# Side-chain changes in a minibinder against a DUF4890 protein

The target is a DUF4890 domain-containing protein from Bacteroidota.

Target sequence: MCSFTSAQAQDRIKFKDSLRNKEVKHFADTLSLSKAQAKALSQHYLNRDKQTDSVMRLPLVGQDGAKRKVMLQEVRTTFNEAVKQTLNKKQYQVFKEVHKAQQALAMEKLKGMKKQIQIDNNDNDN

Starting minibinder: SKEFDRFMEKLLDDVLMYIAAAGDSGFTFEEIKPELRKIEEIVVSKLSGKEAKKVRKLFRLMIKELKKVMKELKEAQ

In silico complex, binder last:
């Protein structure tokens, strides 16, 4: 039986790369990006992913938890500024609206998760 | 204790914010789950047996709900 740990790590890396490439392709098609713009956007996503990974490896508890939130906002700000410099105004406006809609959906799901976790946790108190 | 209850609520909020950031960055469930397990072990290693049990339950519930939500998001695409 093959080791799933090594295969799982490789699959996760490939999936993460595939997801990033899919999102860049989506915007390249919908925003009619030049090859130079698409290449730059791909690099901006890669930089964001690397910076996010570094922040996510910090300890969650204590002062580091609050600091992590600020650092993640800085990663987003850096990424958005890089994208703004790569895209024209029209392209960037559409890009912002797509990302805003994605964030709203994700936040709705997180609110539901928190509510359900709190319900489930309280049901088994004792 | 009330101090521990506040700790638990802050932990839940911090992990949910981590999940939101990871999702925004395109991380998959399979990429997030191991990171949650690492955080769980760090926290548990510093706690009593009873408190550790509560933290393990919280992480089990968070991982369960995360898997459900991410499956639903994937199917909606």
């Amino acid at each position: 039986m093959c080791s799933f740990t090594s295969a799982q790590a490789q699959d996760r890396i490939k999936f993460k790369d595939s997801l990033r490439n899919k999102e860049v392709k989506h915007f390249a098609d919908t925003l009619s990006l030049s090859k130079a713009q698409a290449k730059a956007l791909s690099q901006h996503y890669l930089n964001r992913d690397k910076q996010t990974d570094s922040v996510m490896r910090l300890p969650l508890v204590g002062q580091d938890g609050a600091k992590r939130k600020v650092m993640l906002q800085e990663v987003r700000t850096t990424f958005n500024e890089a994208v703004k410099q790569t895209l024209n105004k029209k392209q960037y406006q559409v890009f912002k609206e797509v990302h805003k809609a994605q964030q709203a959906l994700a936040m709705e799901k997180l609110k539901g998760m928190k509510k359900q976790i709190q319900i489930d946790n309280n049901d088994n108190d004792n | 204790s009330k101090e521990f209850d506040r700790f638990m609520e802050k932990l839940l909020d911090d992990v949910l914010m981590y999940i939101a950031a990871a999702g925004d960055s395109g991380f998959t469930f399979e990429e997030i789950k191991p990171e949650l397990r690492k955080i769980e072990e760090i926290v548990v290693s510093k706690l009593s047996g009873k408190e550790a049990k509560k933290v393990r339950k919280l992480f089990r519930l968070m991982i369960k709900e995360l898997k459900k939500v991410m499956k639903e998001l994937k199917e909606a695409q």

Every structure and outcome here is computed, and none is measured.

## Q77R

The binder's last residue, Gln77, has no lasting contact with the target. With Q77R, the predicted interaction is undisturbed. Arg77 finds no partner either, which probably explains the tie, and the starting sequence remains the working design.

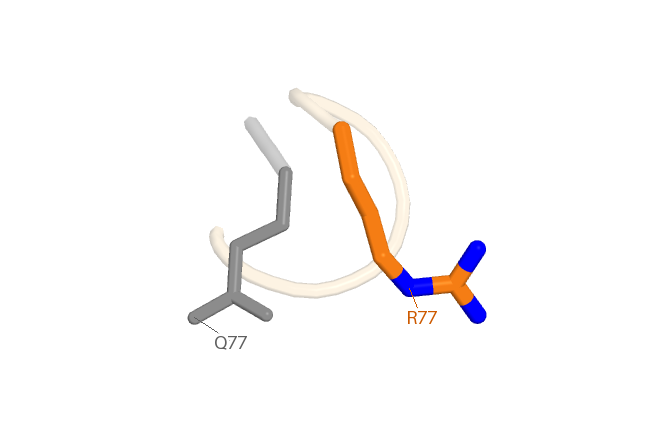
Q77R, with the old binder laid onto the new pose: old side chain gray, new orange, and no target residue (otherwise blue) near enough to draw. Only one of the repeated predictions is pictured each time, with dashes for its possible hydrogen bonds; the text goes by what most predictions agree on, which may be fewer bonds.

## A21E

Ala21, in the binder's first helix, rests against target Leu72. Under A21E, the interface is predicted to become stronger, and the change is kept. The pose shifts: Glu21 reaches target Met56 as well as Leu72, and binder Asp14 pairs with target Lys69. The longer side chain may fill space that alanine leaves open.

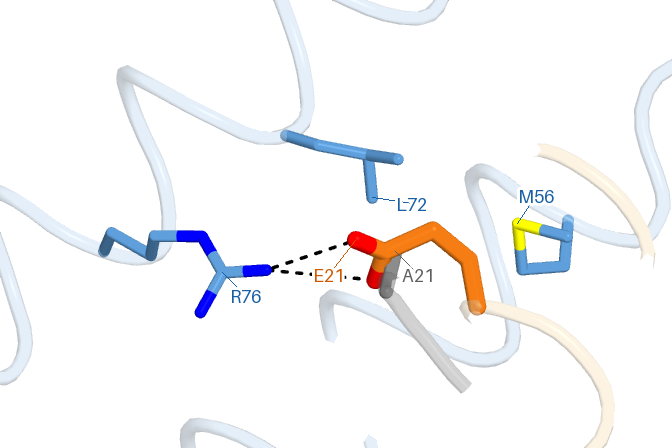
A21E beside target Met56, Leu72 and Arg76.

## Y18Q, G26I, E31N and L61I

Binder Tyr18 touches target Met56 and Arg68, Gly26 makes little contact, Glu31 pairs with target Arg12, and Leu61 meets target Asp120 and Asn121. This mutant's predicted affinity decreases, so it is set aside. Gln18 hydrogen-bonds to Arg68 and Ile61 adds target Ile117, but the aromatic packing and several salt bridges disappear, perhaps outweighing those gains.

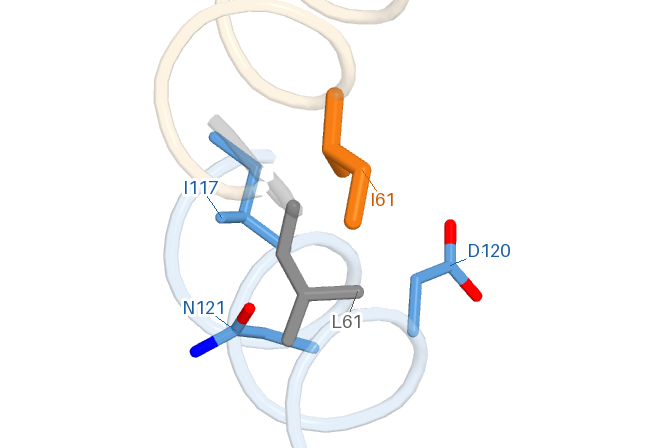
L61I beside target Ile117, Asp120 and Asn121.

## L16F, M17F, A22L and Q77S

Binder Leu16 lies against target Met113 and Lys114, while Met17, Ala22 and Gln77 only graze the target. Relative to the working design, these changes weaken the modelled association and are dropped. No reliable pose emerges, so contacts cannot explain the loss, though extra bulk on the first helix is a possible cause.

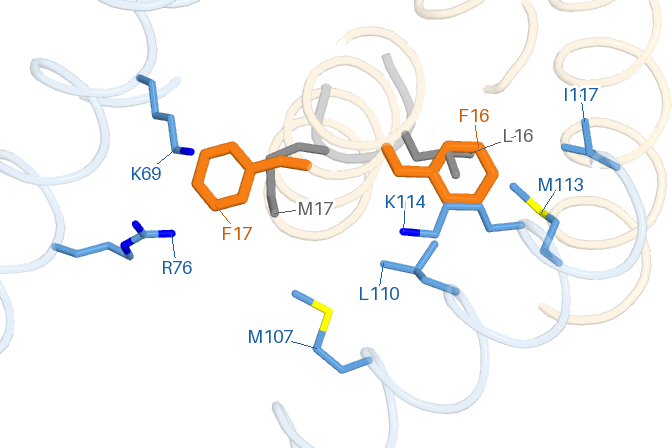
L16F and M17F among target residues including Met107, Leu110, Met113 and Lys114.

## Q77R with Glu21 present

In the working design, Gln77 brushes target Phe15. The Q77R mutant is no different in predicted binding and is not kept. Arg77 only skims target Glu23, apparently too loosely for the opposite charges to help.

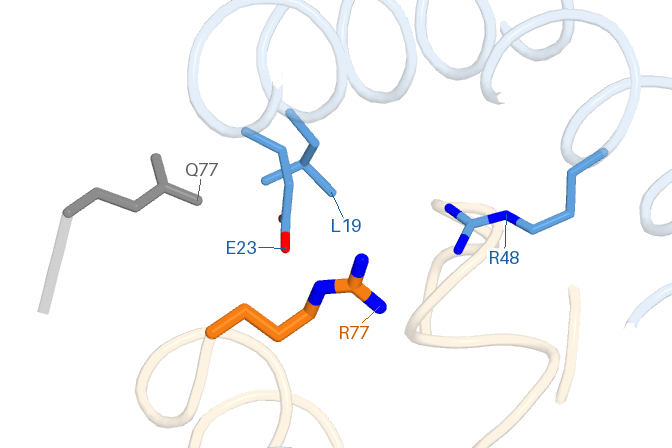
Q77R near target Leu19, Glu23 and Arg48, with the old binder laid onto the new pose.

## G26S

Gly26, in a binder loop, lightly touches target Arg12, Phe15 and Lys16. Swapping in serine is expected to leave an equally good binder, so glycine stays. Ser26 settles against Lys16, but binder Asp14 loses its salt bridge, and the effects may cancel.

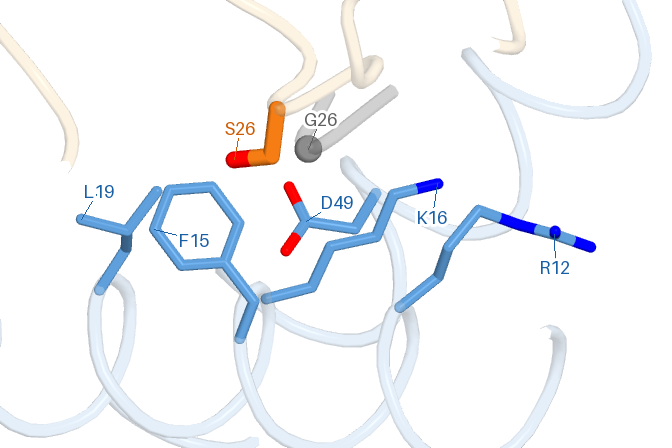
G26S near target Arg12, Phe15 and Lys16.

## Y18H, F27L, E65Y and L66G

Binder Tyr18 and Phe27 both touch target Met56. Binder Glu65 lies along target Met113, Gln116 and Ile117, and neighboring Leu66 grazes Met113. With these changes, the computed interaction is essentially undisturbed, and none is retained.

His18 hydrogen-bonds to target Arg68, Leu27 meets target Thr52 and Met56, and Tyr65 hydrogen-bonds to target Asp120. Glycine tends to destabilize helices, so Gly66 could be masking a gain.

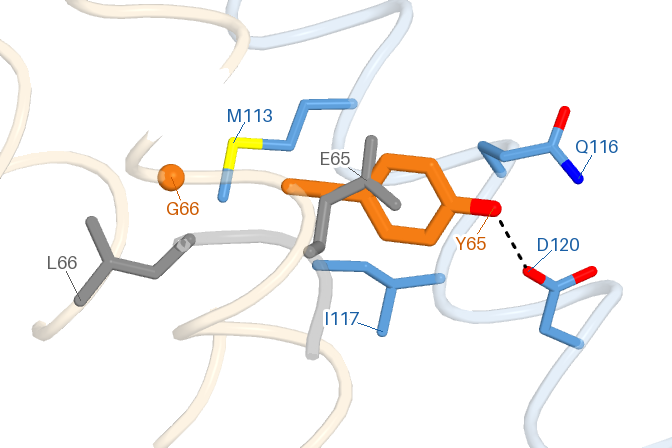
E65Y and L66G beside target Met113, Gln116, Ile117 and Asp120.

## E31D

Glu31, in the binder's second helix, forms a salt bridge with target Arg12. Under E31D, the modelled interface becomes neither stronger nor weaker, and glutamate stays. Asp31 preserves the bridge, suggesting that a shorter acid suffices here.

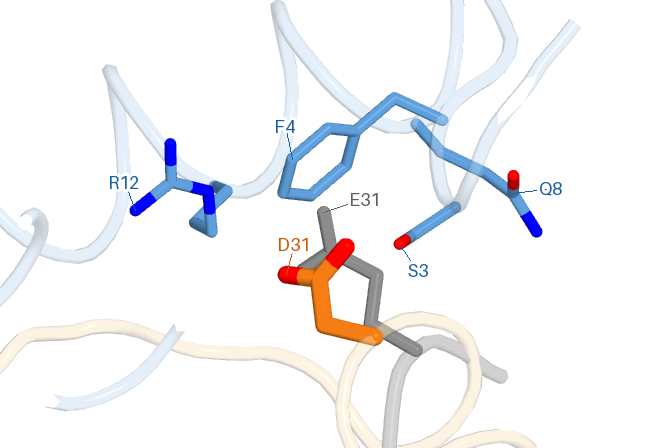
E31D near target Ser3, Phe4, Gln8 and Arg12.

## D13Y, L16R, E31Y and M62I

Binder Asp13 and Glu31 pair with target Lys114 and Arg12, while binder Leu16 and Met62 cover target Met113, Lys114 and Ile117. Predicted affinity falls sharply, and the mutant is discarded. It has no dependable pose to inspect, but removing both acids and placing arginine near Lys114 plausibly spoils the charge match.

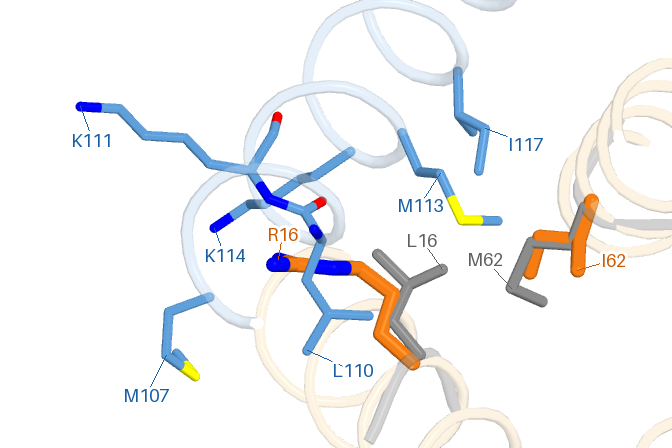
L16R and M62I laid onto the earlier design's pose, near target Met113, Lys114 and Ile117.

## D13E, A22P and K57A

Binder Asp13 pairs with target Lys114, Ala22 brushes target Met56, and Lys57 bonds to target Asp125 and the backbone of Asn121. Relative to the working design, these changes greatly weaken the predicted association and are dropped. The pose is too uncertain to assign contacts. Proline may disrupt the first helix, although losing Lys57 could also matter.

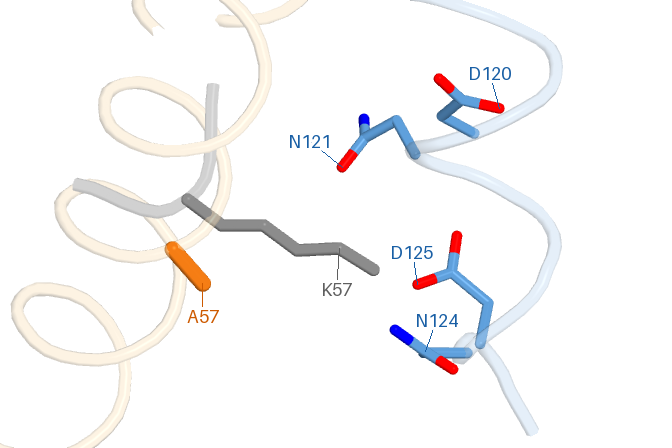
K57A laid onto the earlier design's pose, near target Asn121, Asn124 and Asp125.

## S25L, F27L, E65Y and Q77R

Binder Ser25 and Gln77 make only glancing contacts. Phe27 touches target Arg12, Asp53 and Met56, and Glu65 lies along target Met113, Gln116 and Ile117. This mutant is predicted to be a far stronger binder and becomes the working design.

In a shifted pose, Leu25 nestles against target Arg48, Leu72 and Arg76, while binder Asp24 pairs with that same Arg76. Leu27 meets target Thr52 and Met56, Tyr65 hydrogen-bonds to target Asp120, and Arg77 engages target Glu23 and Gln102. The other changes have all appeared in neutral mutants, which points toward S25L without isolating it.

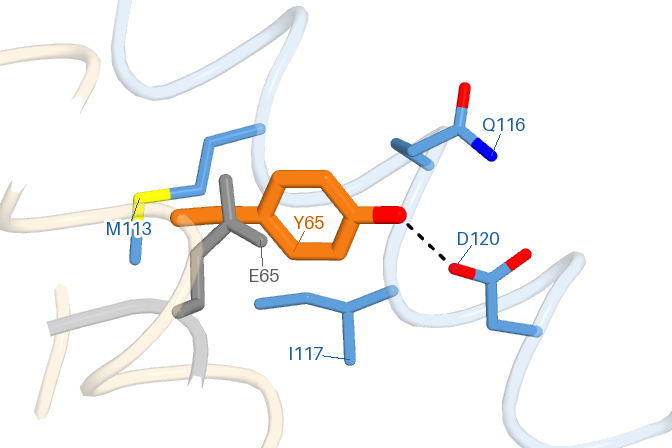
E65Y beside target Met113, Gln116, Ile117 and Asp120.

## D24N

Binder Asp24 now forms a salt bridge with target Arg76 and hydrogen bonds with target His99 and Gln103. Swapping in asparagine is expected to leave a weaker binder, so aspartate stays. Asn24 holds Gln103 but loses Arg76 and His99. Because the side chains are similar in size, the missing charge is the likely cause.

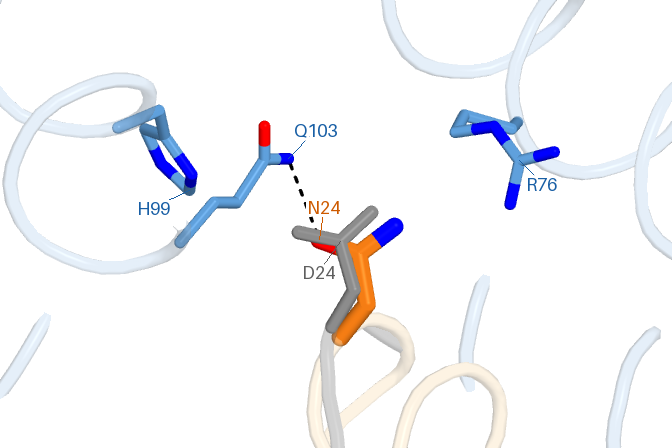
D24N beside target Arg76, His99 and Gln103.

## K74I

Lys74, in the binder's third helix, has no stable target partner. K74I leaves the predicted interaction undisturbed and is not adopted here. Ile74 reaches target Phe15 and Leu19, but binder Lys57 loses its salt bridge to target Asp125, possibly offsetting the new packing.

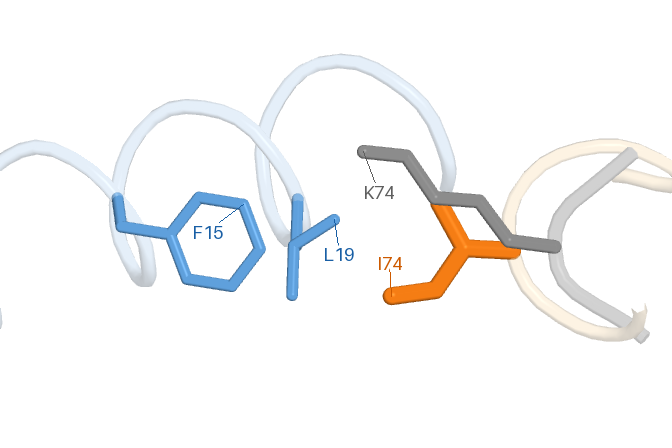
K74I beside target Phe15 and Leu19.

## Y18V

Binder Tyr18 now only skims target Met56 and Arg68. Under Y18V, the computed interface becomes neither stronger nor weaker, and tyrosine stays. Val18 makes no persistent contact, suggesting that the ring contributes little in this pose.

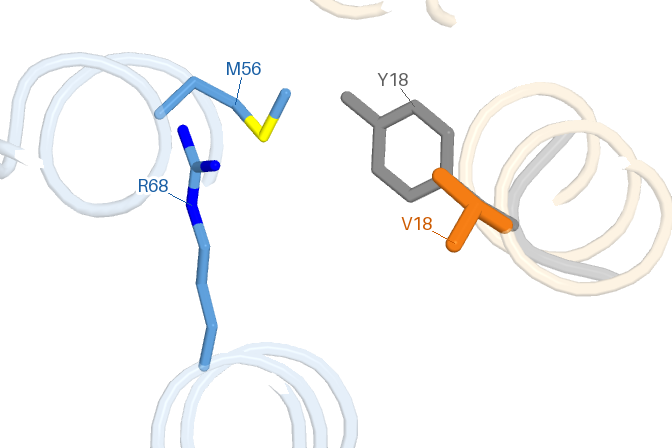
Y18V near target Met56 and Arg68.

## L25S

Binder Leu25 sits among target Arg48, Leu72 and Arg76. The L25S mutant's predicted affinity drops steeply, so leucine is retained. Ser25 touches target Thr52 instead. This single reversal shows how much the working design depends on Leu25, probably because it covers nonpolar surface on Leu72 and the arginine stems that serine cannot reach.

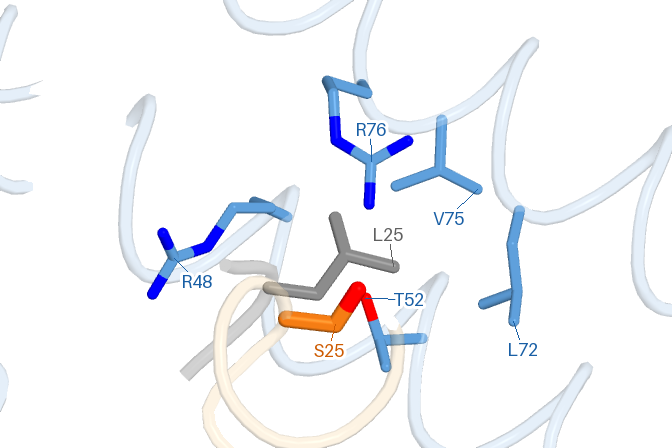
L25S among target Arg48, Thr52, Leu72, Val75 and Arg76.

## L12D, I19Y, L25W and K38Y

Binder Leu12 touches target Lys114 and Ile117, Ile19 meets target Leu110, Leu25 occupies its site by target Leu72, and Lys38 rests on target Leu60. Together, the changes greatly weaken the modelled association, and the working design stands.

Asp12 scarcely reaches Lys114, and Trp25 loses packing against target Arg48. Tyr19 keeps Leu110, while Tyr38 moves to target Val61 and Gly62. A charge at a nonpolar contact or an oversized ring could be responsible, but neither is tested alone.

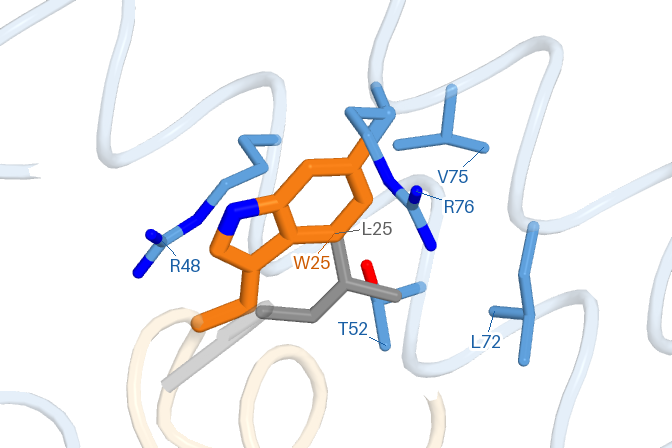
L25W among target Arg48, Thr52, Leu72, Val75 and Arg76.

## L16I, A22L and K74I

Binder Leu16 lies against target Met113 and Lys114, while Ala22 and Lys74 lack lasting contacts. This mutant is a stronger predicted binder than the working design, and its changes are carried forward.

Ile16 keeps the same partners, Leu22 reaches target Met56, and Ile74 meets target Leu19. Added nonpolar contact is a plausible reason. K74I alone is neutral, so the gain may come from the other changes or from the combination.

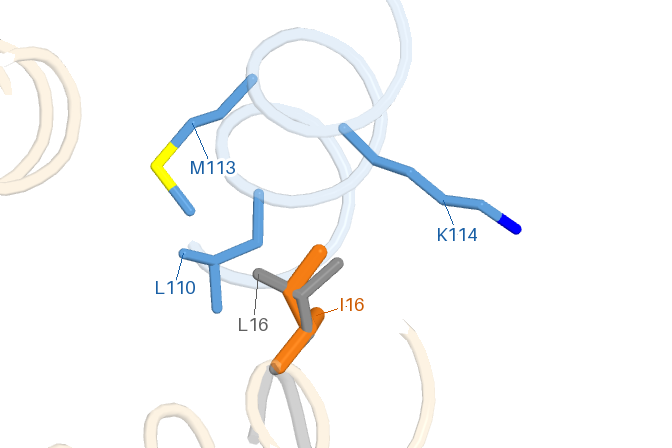
L16I beside target Leu110, Met113 and Lys114.

## E35D, M62V and E72V

Binder Glu35 and Glu72 pair with target Arg68 and Lys109, and Met62 touches target Ile117. Swapping in these smaller residues is expected to leave an equally good binder, so they are not kept. Asp35 and Val62 preserve their contacts, while Val72 loses the salt bridge, which may therefore matter little.

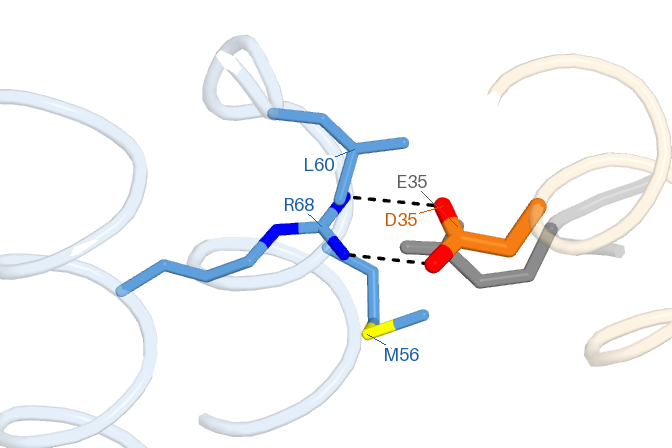
E35D beside target Met56, Leu60 and Arg68.

## What this target wants from a binder

The best design carries L16I, A21E, A22L, S25L, F27L, E65Y, K74I and Q77R, and is predicted to bind far better than the start.

Final sequence: SKEFDRFMEKLLDDVIMYIAELGDLGLTFEEIKPELRKIEEIVVSKLSGKEAKKVRKLFRLMIKYLKKVMKELIEAR

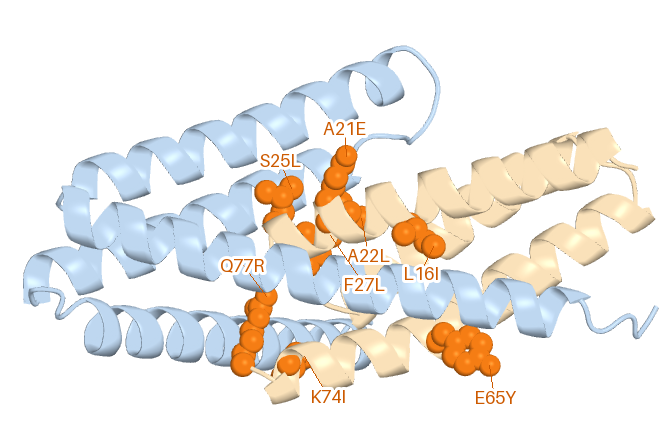
The final complex, target pale blue and binder pale orange, with side chains that differ from the start as orange spheres.

The predictions most clearly favor leucine at binder position 25, against target Arg48, Leu72 and Arg76, with an acid at position 24 to pair with Arg76. They also prefer glutamate to alanine at position 21. Each preference is supported by a single change.

Grouped changes give more tentative support to aliphatic side chains at binder positions 12 and 16, along target Met113, Lys114 and Ile117, and at 22 and 27, around target Met56. The favored design also pairs Asp13 with target Lys114 and lays Tyr65 against target Met113 and Asp120. Binder positions 18, 26, 31, 74 and 77 tolerate the single changes tried.

The predictions disfavor serine at binder position 25 and asparagine at 24. Proline within the first helix, charges at 12 or 16, and several new aromatic rings along that helix also look best avoided, although each appears only alongside other changes.